A proline stands just past the end of a strand in a type III effector protein chaperone from Ralstonia, its ring offering a small nonpolar knob for a binder to grip. Around it lie a helix, a set of strands and a scattering of acidic side chains. Here a 71-residue minibinder is altered against that surface, and each mutant is compared with the current lead, the best design so far. All structures and binding effects below come from computation, and none has been measured.

The target: MDTHAFAPLPNARDTNDAQLAGTYLDALLQRAHELTHAAARALGLDEPAAAQAADDGGVVLNGTLVTVTPMPLEGLAGDGTLVVSATLGCRVDGLDAQTLCDILAHAPGVLAVYNAAIGCQPDGTLVVHRMVPVRDTAFDTLAEDMFVTQQLAALLGDAATQGRAPQ

The starting binder: MTKKMKEFLKTLSPEEREEFYYLQKAFYPIFKKKFKSFGIDLEKNEEAYDEFLIKIVRVGLKRLAFFKRHR

Predicted starting complex, target first:
């Protein structure tokens, strides 16, 4: 395929690069919507609930809020990245300093084992974020990634608060 | 900042603006490097960057709304 039958106008190349980045983001957003819908179905939600989960970008799983956020953290040729996040069920202002430090002491292991980070939303809610690369089988595996992230959040939160149900 | 970004920011609540500023501060250096690897200089393509950031912030705002509904 010839690449240079006609040279484009000088500004057309800059416009094409910006449009390519925008098109990539739009495709990633649509793919995340599709994957979240499929994952919600795989987790047992019925069709109306799964459609809502895809629109929300998240589900409640085992009493834990779990979201899927597409992030363009790879190059344009990459498949993209999904950040799967789950709440710990506690707020930073509800913890004494020692308990907060104990939770944060897990950060190196959480990063090394799960490629995840412990964070805090603006309202003080503790959350864990896990980076999940989009793959050929992400349709079949996102539900598992959401479940794993929820379990990690529950584990980290048990030190500070009761779980969603009696242990 | 572009006029499009200024108009977008006016539509946000104070909580939404805090989330926007957090995302911009945390991710701007990373996005700057990513756009440069695509051949896009953010200093020369501010409008394209702002459009890209607006899309990302809207995704984040949906997640924030979801969290607030289910807190």
């Amino acid at each position: 395929m010839d690449t240079h039958a006609f040279a484009p106008l000088p500004n057309a190349r800059d416009t094409n690069d910006a449009q390519l980045a925008g098109t990539y983001l739009d495709a990633l957003l649509q793919r995340a919507h599709e994957l979240t819908h499929a994952a919600a179905r795989a987790l047992g939600l019925d069709e109306p609930a799964a459609a809502q989960a895809a629109d929300d970008g998240g589900v409640v799983l085992n009493g834990t809020l779990v979201t899927v956020t597409p992030m363009p953290l790879e190059g344009l040729a990459g498949d993209g990245t999904l950040v799967v996040s789950a709440t710990l069920g506690c707020r930073v202002d509800g913890l004494d300093a020692q308990t907060l430090c104990d939770i944060l002491a897990h950060a190196p292991g959480v990063l090394a084992v799960y490629n995840a980070a412990i964070g805090c939303q603006p309202d003080g809610t503790l959350v864990v974020h896990r980076m999940v690369p989009v793959r050929d089988t992400a349709f079949d595996t996102l539900a598992e990634d959401m479940f794993v992230t929820q379990q990690l959040a529950a584990l980290l939160g048990d030190a500070a608060t009761q779980g969603r149900a009696p242990q | 900042m572009t006029k499009k970004m200024k108009e977008f920011l006016k539509t946000l609540s104070p909580e939404e603006r805090e989330e926007f500023y957090y995302l911009q501060k945390a991710f701007y250096p990373i996005f700057k490097k990513k756009f440069k690897s695509f051949g896009i200089d953010l200093e020369k393509n501010e409008e394209a960057y702002d459009e890209f950031l607006i899309k990302i912030v809207r995704v984040g705002l949906k997640r924030l709304a979801f969290f607030k509904r289910h807190r």

In the starting model, the binder's second helix lies by the target's Pro72 loop. Its third helix runs from the target's helical Leu25 across the strands bearing Leu65 and Thr67.

## Two arginines at the tail

The first mutant changes the binder's Arg69 to Tyr and Arg71 to Met, and it ranks worse. Arg69, on the third helix, forms a salt bridge with the target's Asp56, while the terminal Arg71 pairs with Asp123, despite lying near the target's positive Arg91. The mutant cannot be placed reliably on the target. Neither replacement is charged, so losing those pairings is a plausible cause.

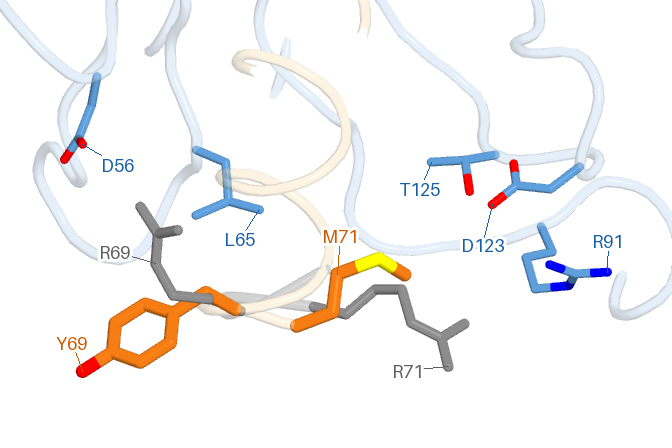
Arg69 to Tyr and Arg71 to Met near the target's Asp56, Arg91 and Asp123, with old side chains gray, new ones orange and target residues blue. The close-ups each come from a single predicted structure, whose polar contacts are dashed; the text goes by what most predictions agree on, which may be fewer bonds.

## An isomer in the loop

Changing Ile40 to Leu is predicted to strengthen binding greatly. From the loop between the binder's second and third helices, isoleucine touches the target's Asp17, whereas leucine reaches Asp14, Asp17 and Ala18. Leucine branches farther from the backbone, which probably lets it lie better along the target helix. Elsewhere, the binder's Tyr22 picks up the target's Pro122, and its Lys34 gains Tyr24 while losing a hydrogen bond to the Leu73 backbone. This mutant becomes the current lead.

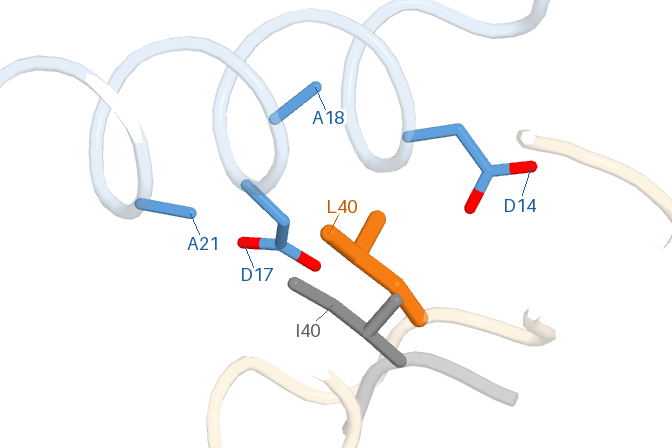
Ile40 to Leu beside the target's Asp14, Asp17, Ala18 and Ala21.

## Methionine and threonine for two rings

With Phe27 to Met and Phe52 to Thr, predicted binding is sharply reduced. In the lead, Phe27 on the second helix rests against the target's Met71, and Phe52 on the third spans Ala21, Leu25 and Pro72. The mutant has no dependable bound model, so the damage cannot be traced to either change.

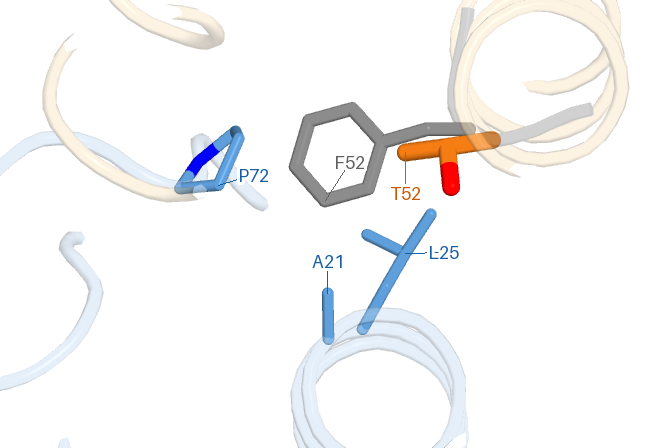
Phe52 to Thr near the target's Ala21, Leu25 and Pro72.

## Branched chains at 27 and 52

Phe27 to Ile together with Phe52 to Leu ranks far worse. Both replacements remain hydrophobic, yet the binder's placement against the target's Met71, Leu25 and Pro72 again becomes uncertain. Nonpolar character alone seems insufficient for this pair, and shape may matter too.

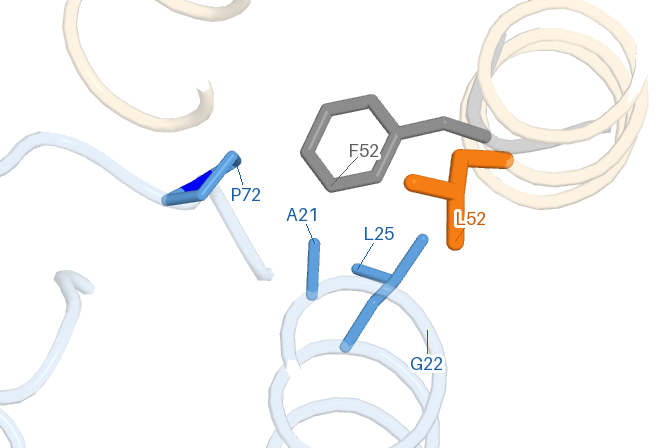
Phe52 to Leu with the target's Ala21, Gly22, Leu25 and Pro72.

## Leucine at 38, lysine at 69

Phe38 to Leu, combined with Arg69 to Lys, is predicted to be very harmful. Phe38, on the second helix, covers the target's Leu20, Ala21 and Tyr24, and Arg69 pairs with Asp56. Leucine keeps the greasiness and lysine keeps the charge, but both lose a flat group. No trustworthy arrangement emerges to show whether that matters.

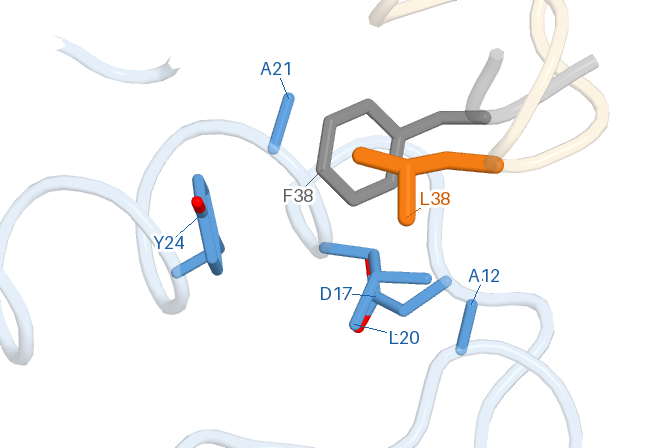
Phe38 to Leu near the target's Leu20, Ala21 and Tyr24.

## One larger, one smaller

A mutant carrying Tyr22 to Trp and Phe38 to Val ranks far below the lead. Tryptophan adds bulk where the binder's second helix meets the target's Pro122, and valine removes it opposite Leu20, Ala21 and Tyr24. Either could spoil the fit, but the modelled complex is too uncertain to say.

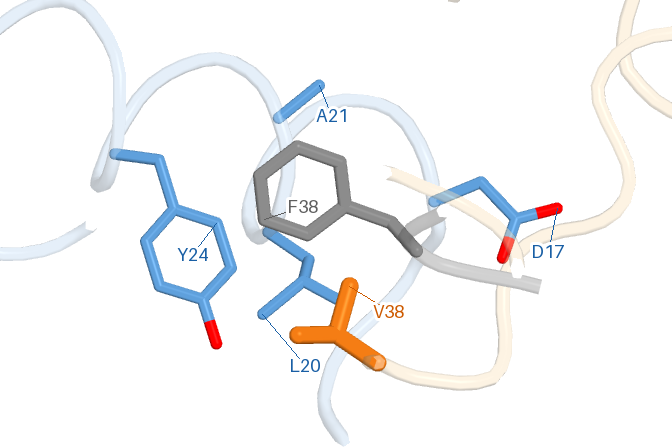
Phe38 to Val beside the target's Asp17, Leu20, Ala21 and Tyr24.

## A pair of leucines

Predicted binding is reduced by Phe38 to Leu with Phe52 to Leu. Leu38 only grazes the target's Asp17 and Ala21, giving up the ring's hold on Leu20 and Tyr24. Leu52 keeps Ala21 and Leu25 but loses Pro72, which the binder's Phe27 now touches. The binder's Lys34 also slips off Tyr24, so thinner coverage of the target helix may be the problem.

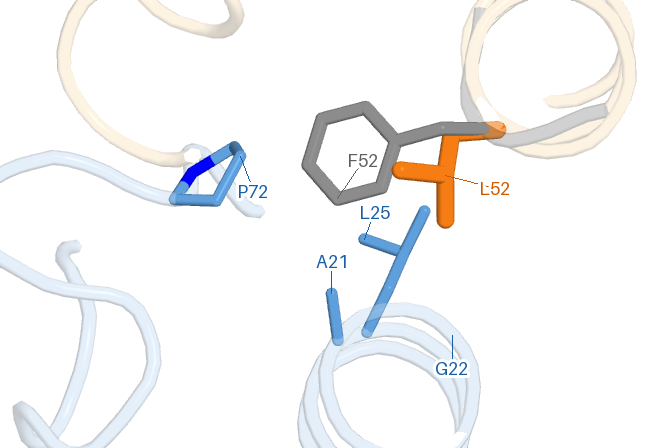
Phe52 to Leu opposite the target's Ala21, Leu25 and Pro72.

## Histidine at 34, valine at 56

Lys34 to His and Ile56 to Val are together predicted to weaken binding substantially. On the second helix, His34 retains the target's Tyr24 and Pro72 but lacks lysine's salt bridge to Glu74. On the third, Val56 keeps Leu25 and loses Pro72. The binder's Phe31 also leaves that proline, and its Phe52 leaves Ala21. The cost may reflect this general loosening more than any single contact.

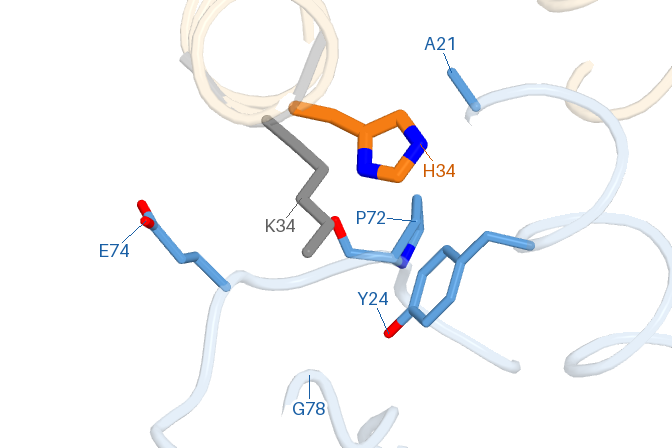
Lys34 to His near the target's Tyr24, Pro72 and Glu74.

## A glutamate and a hydroxyl

Tyr21 to Glu with Phe27 to Tyr is predicted to be helpful. Position 21, on the binder's second helix, has no lasting target contact in either form, and Tyr27 sits against the target's Met71 as phenylalanine did. The binder even loses a hydrogen bond from Ser37 to the target's Glu74, and a contact from Phe67 to Thr87. The contacts do not explain the gain. Both changes enter the current lead.

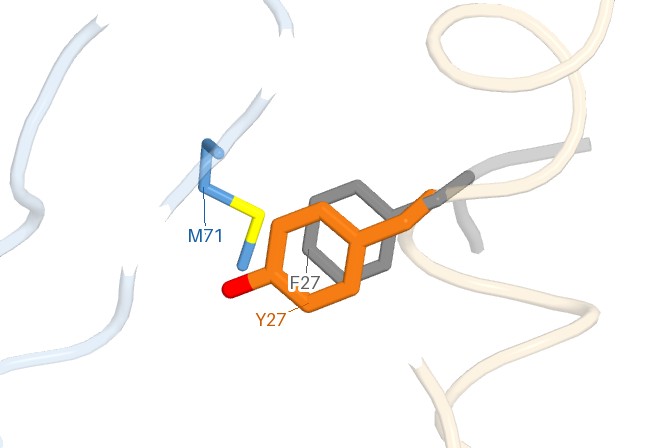
Phe27 to Tyr against the target's Met71.

## Methionine at 34, asparagine at 52

Predicted binding is improved by Lys34 to Met and Phe52 to Asn. Met34 keeps the target's Tyr24 and Pro72 and adds Ala21, a nonpolar setting that should suit an uncharged, flexible chain. Asn52 touches only Leu25, surrendering Ala21 and Pro72.

The neighbors rearrange as well. The binder's Tyr27 and Ile30 now meet Pro72, and Tyr27 hydrogen-bonds to the target's Pro70 backbone, while the binder's Phe31 leaves Met71 and Pro72 and its Phe35 leaves Ala21. A ring at 52 thus appears dispensable in this setting, although neither change can claim the gain alone. Both are carried into the current lead.

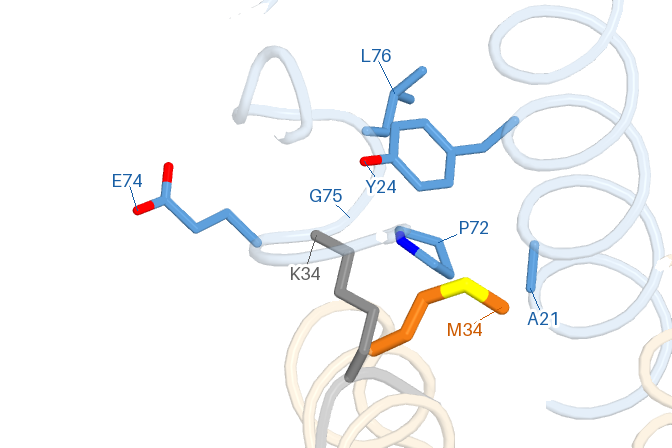
Lys34 to Met among the target's Ala21, Tyr24, Pro72 and Glu74.

## Leucine at 38, histidine at 71

Pairing Phe38 to Leu with Arg71 to His ranks worse. In this lead, Phe38 links the target's helical Leu20, Ala21 and Tyr24 with Gly75 and Leu76 in the loop, and leucine keeps all but Gly75. His71 loses the salt bridge to the target's Asp123 and just brushes Leu65 and Thr125. The binder's Arg63 also drops its hydrogen bond to Thr69, so losses at both ends of the interface may contribute.

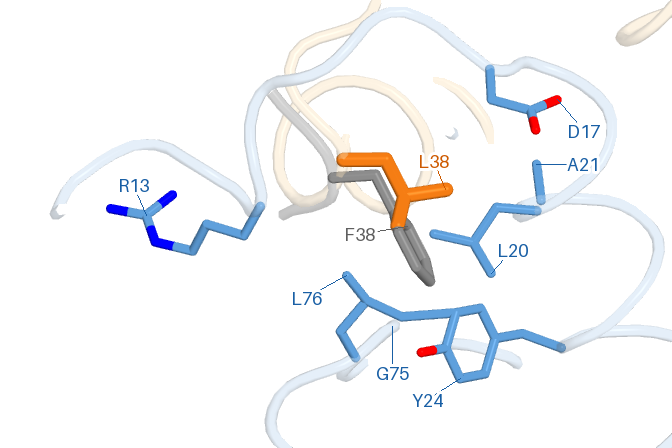
Phe38 to Leu between the target's Leu20, Tyr24, Gly75 and Leu76.

## Changing charges at 55 and 71

Lys55 to Glu plus Arg71 to Tyr is predicted to be harmful. Lys55, on the third helix, lays its chain along the target's Leu25 and pairs with Asp26. Glutamate brings a like charge toward that aspartate and only skims Leu25 and Leu29. Tyr71 trades the Asp123 salt bridge for glancing contacts. Both losses suggest that these acidic spots prefer positive partners.

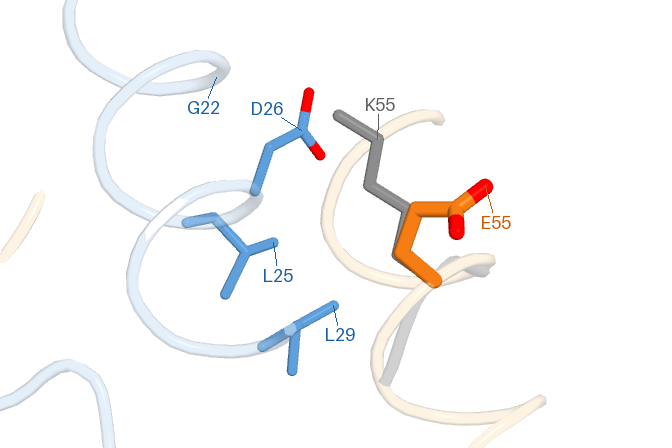
Lys55 to Glu near the target's Leu25, Asp26 and Leu29.

## Leucine at 38 by itself

Phe38 to Leu, made alone, is predicted to weaken binding. Leucine holds the target's Ala21, Tyr24 and Leu76 but misses Leu20 and Gly75, and a regained contact between the binder's Phe35 and Ala21 does not compensate. Here the cost belongs to position 38, probably because the broad ring fills the space between helix and loop more completely.

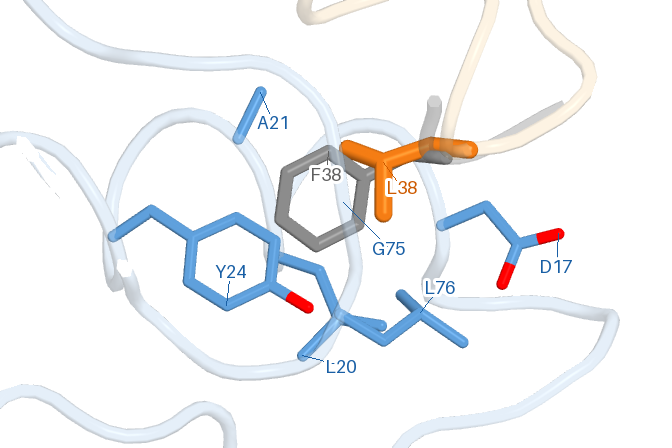
Phe38 to Leu with the target's Leu20, Ala21, Tyr24, Gly75 and Leu76.

## Isoleucine at 38, histidine at 69

Predicted binding is greatly reduced with Phe38 to Ile and Arg69 to His. Of the ring's partners on the target, Ile38 retains only Leu76, and the binder's Met34 loses Ala21. His69, shorter than arginine and mostly neutral, finds no stable replacement for the Asp56 salt bridge. Both changes probably take a toll.

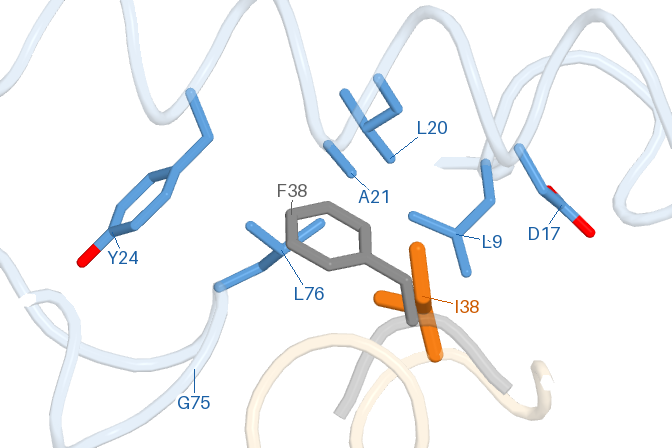
Phe38 to Ile near the target's Leu20, Tyr24 and Leu76.

## Valine at 38, arginine at 66

Phe38 to Val with Phe66 to Arg ranks much worse. Val38 reaches only the target's Asp17 and Leu76. Phe66, on the third helix, lies across the target's Asp56, Gly58, Val59, Val60, Leu65 and Thr67, whereas arginine engages Asp56 alone, with a salt bridge. That new pairing seems a poor return for two broad patches of buried surface.

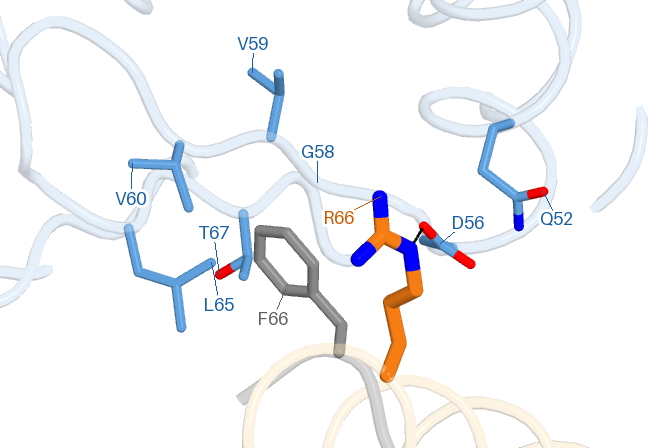
Phe66 to Arg by the target's Asp56, Val59, Val60, Leu65 and Thr67.

## Aromatic changes at 40 and 66

Leu40 to Phe and Phe66 to Tyr are jointly predicted to be strongly harmful. Phe40 keeps the target's Asp17 but loses Asp14 and Ala18, much as isoleucine fell short of them. Tyr66 retains most of its contacts and adds hydrogen bonds to the target backbone at Gly58, Val59 and Val60. Farther away, the binder's Tyr27 loses its hold on Pro70 and Pro72. Poor fit in the loop or the cost of burying a hydroxyl could each outweigh the new bonds.

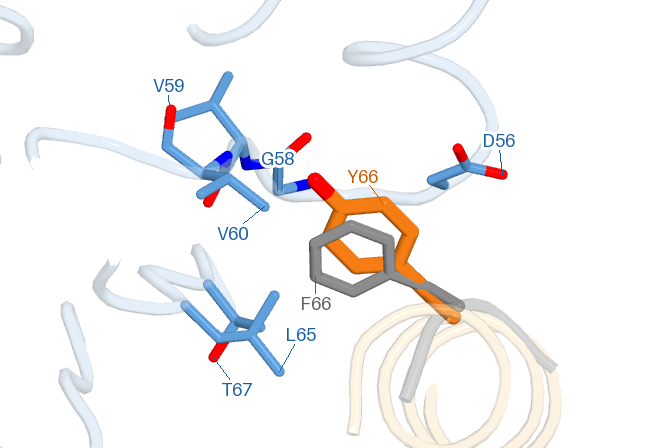
Phe66 to Tyr over the target's Gly58, Val59, Val60 and Leu65.

## Methionine at 38, histidine at 62

The mutant with Phe38 to Met and Lys62 to His ranks worse. Like leucine on its own, Met38 touches the target's Ala21, Tyr24 and Leu76 while missing Leu20 and Gly75. Position 62, on the third helix, stays at the fringe of the target's Asp55 and Asp56 in both forms. The lost ring is the likelier cause, though the changes are not separated.

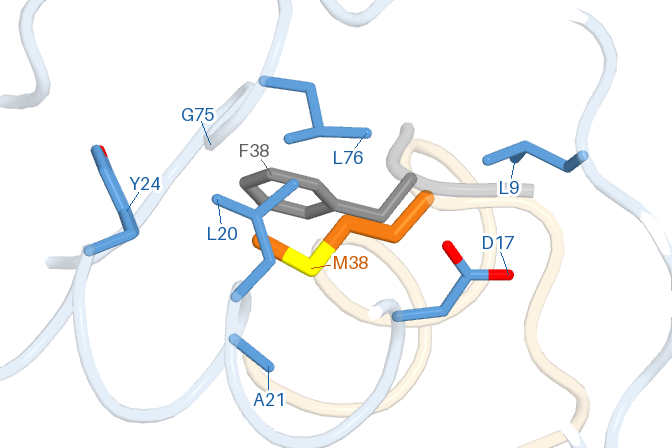
Phe38 to Met beside the target's Leu20, Ala21, Tyr24, Gly75 and Leu76.

## What the target wants

The best design overall carries Tyr21 to Glu, Phe27 to Tyr, Lys34 to Met, Ile40 to Leu and Phe52 to Asn. It ranks far better than the start, and its interface is predicted with confidence.

The final binder: MTKKMKEFLKTLSPEEREEFEYLQKAYYPIFKKMFKSFGLDLEKNEEAYDENLIKIVRVGLKRLAFFKRHR

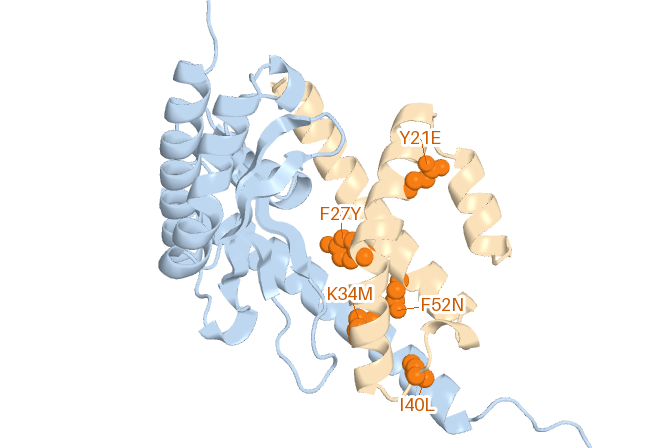
The final complex, with the target pale blue, the binder pale orange and side chains that differ from the start as orange spheres.

The predictions most clearly favor phenylalanine at binder position 38, between the target's helix and loop, and leucine at 40, along Asp14, Asp17 and Ala18. Each is supported by a change made alone. Around the target's Pro72, they favor the binder's Tyr27, Ile30 and Met34, with Asn52 accommodated beside the target's Leu25, though that evidence comes from paired changes.

Over the target's strands, the modelled interface rests on the binder's Phe66, Phe67 and His70, with Arg63 hydrogen-bonding to the target's Val68 backbone and Thr69. Positive side chains at binder positions 55, 69 and 71 meet the target's Asp26, Asp56 and Asp123. The predictions argue against smaller or aliphatic side chains at 38 and, less directly, against removing those charges or placing polar groups at 66. They favor close nonpolar fit, with salt bridges around it, over new polar bonds gained at the expense of that fit.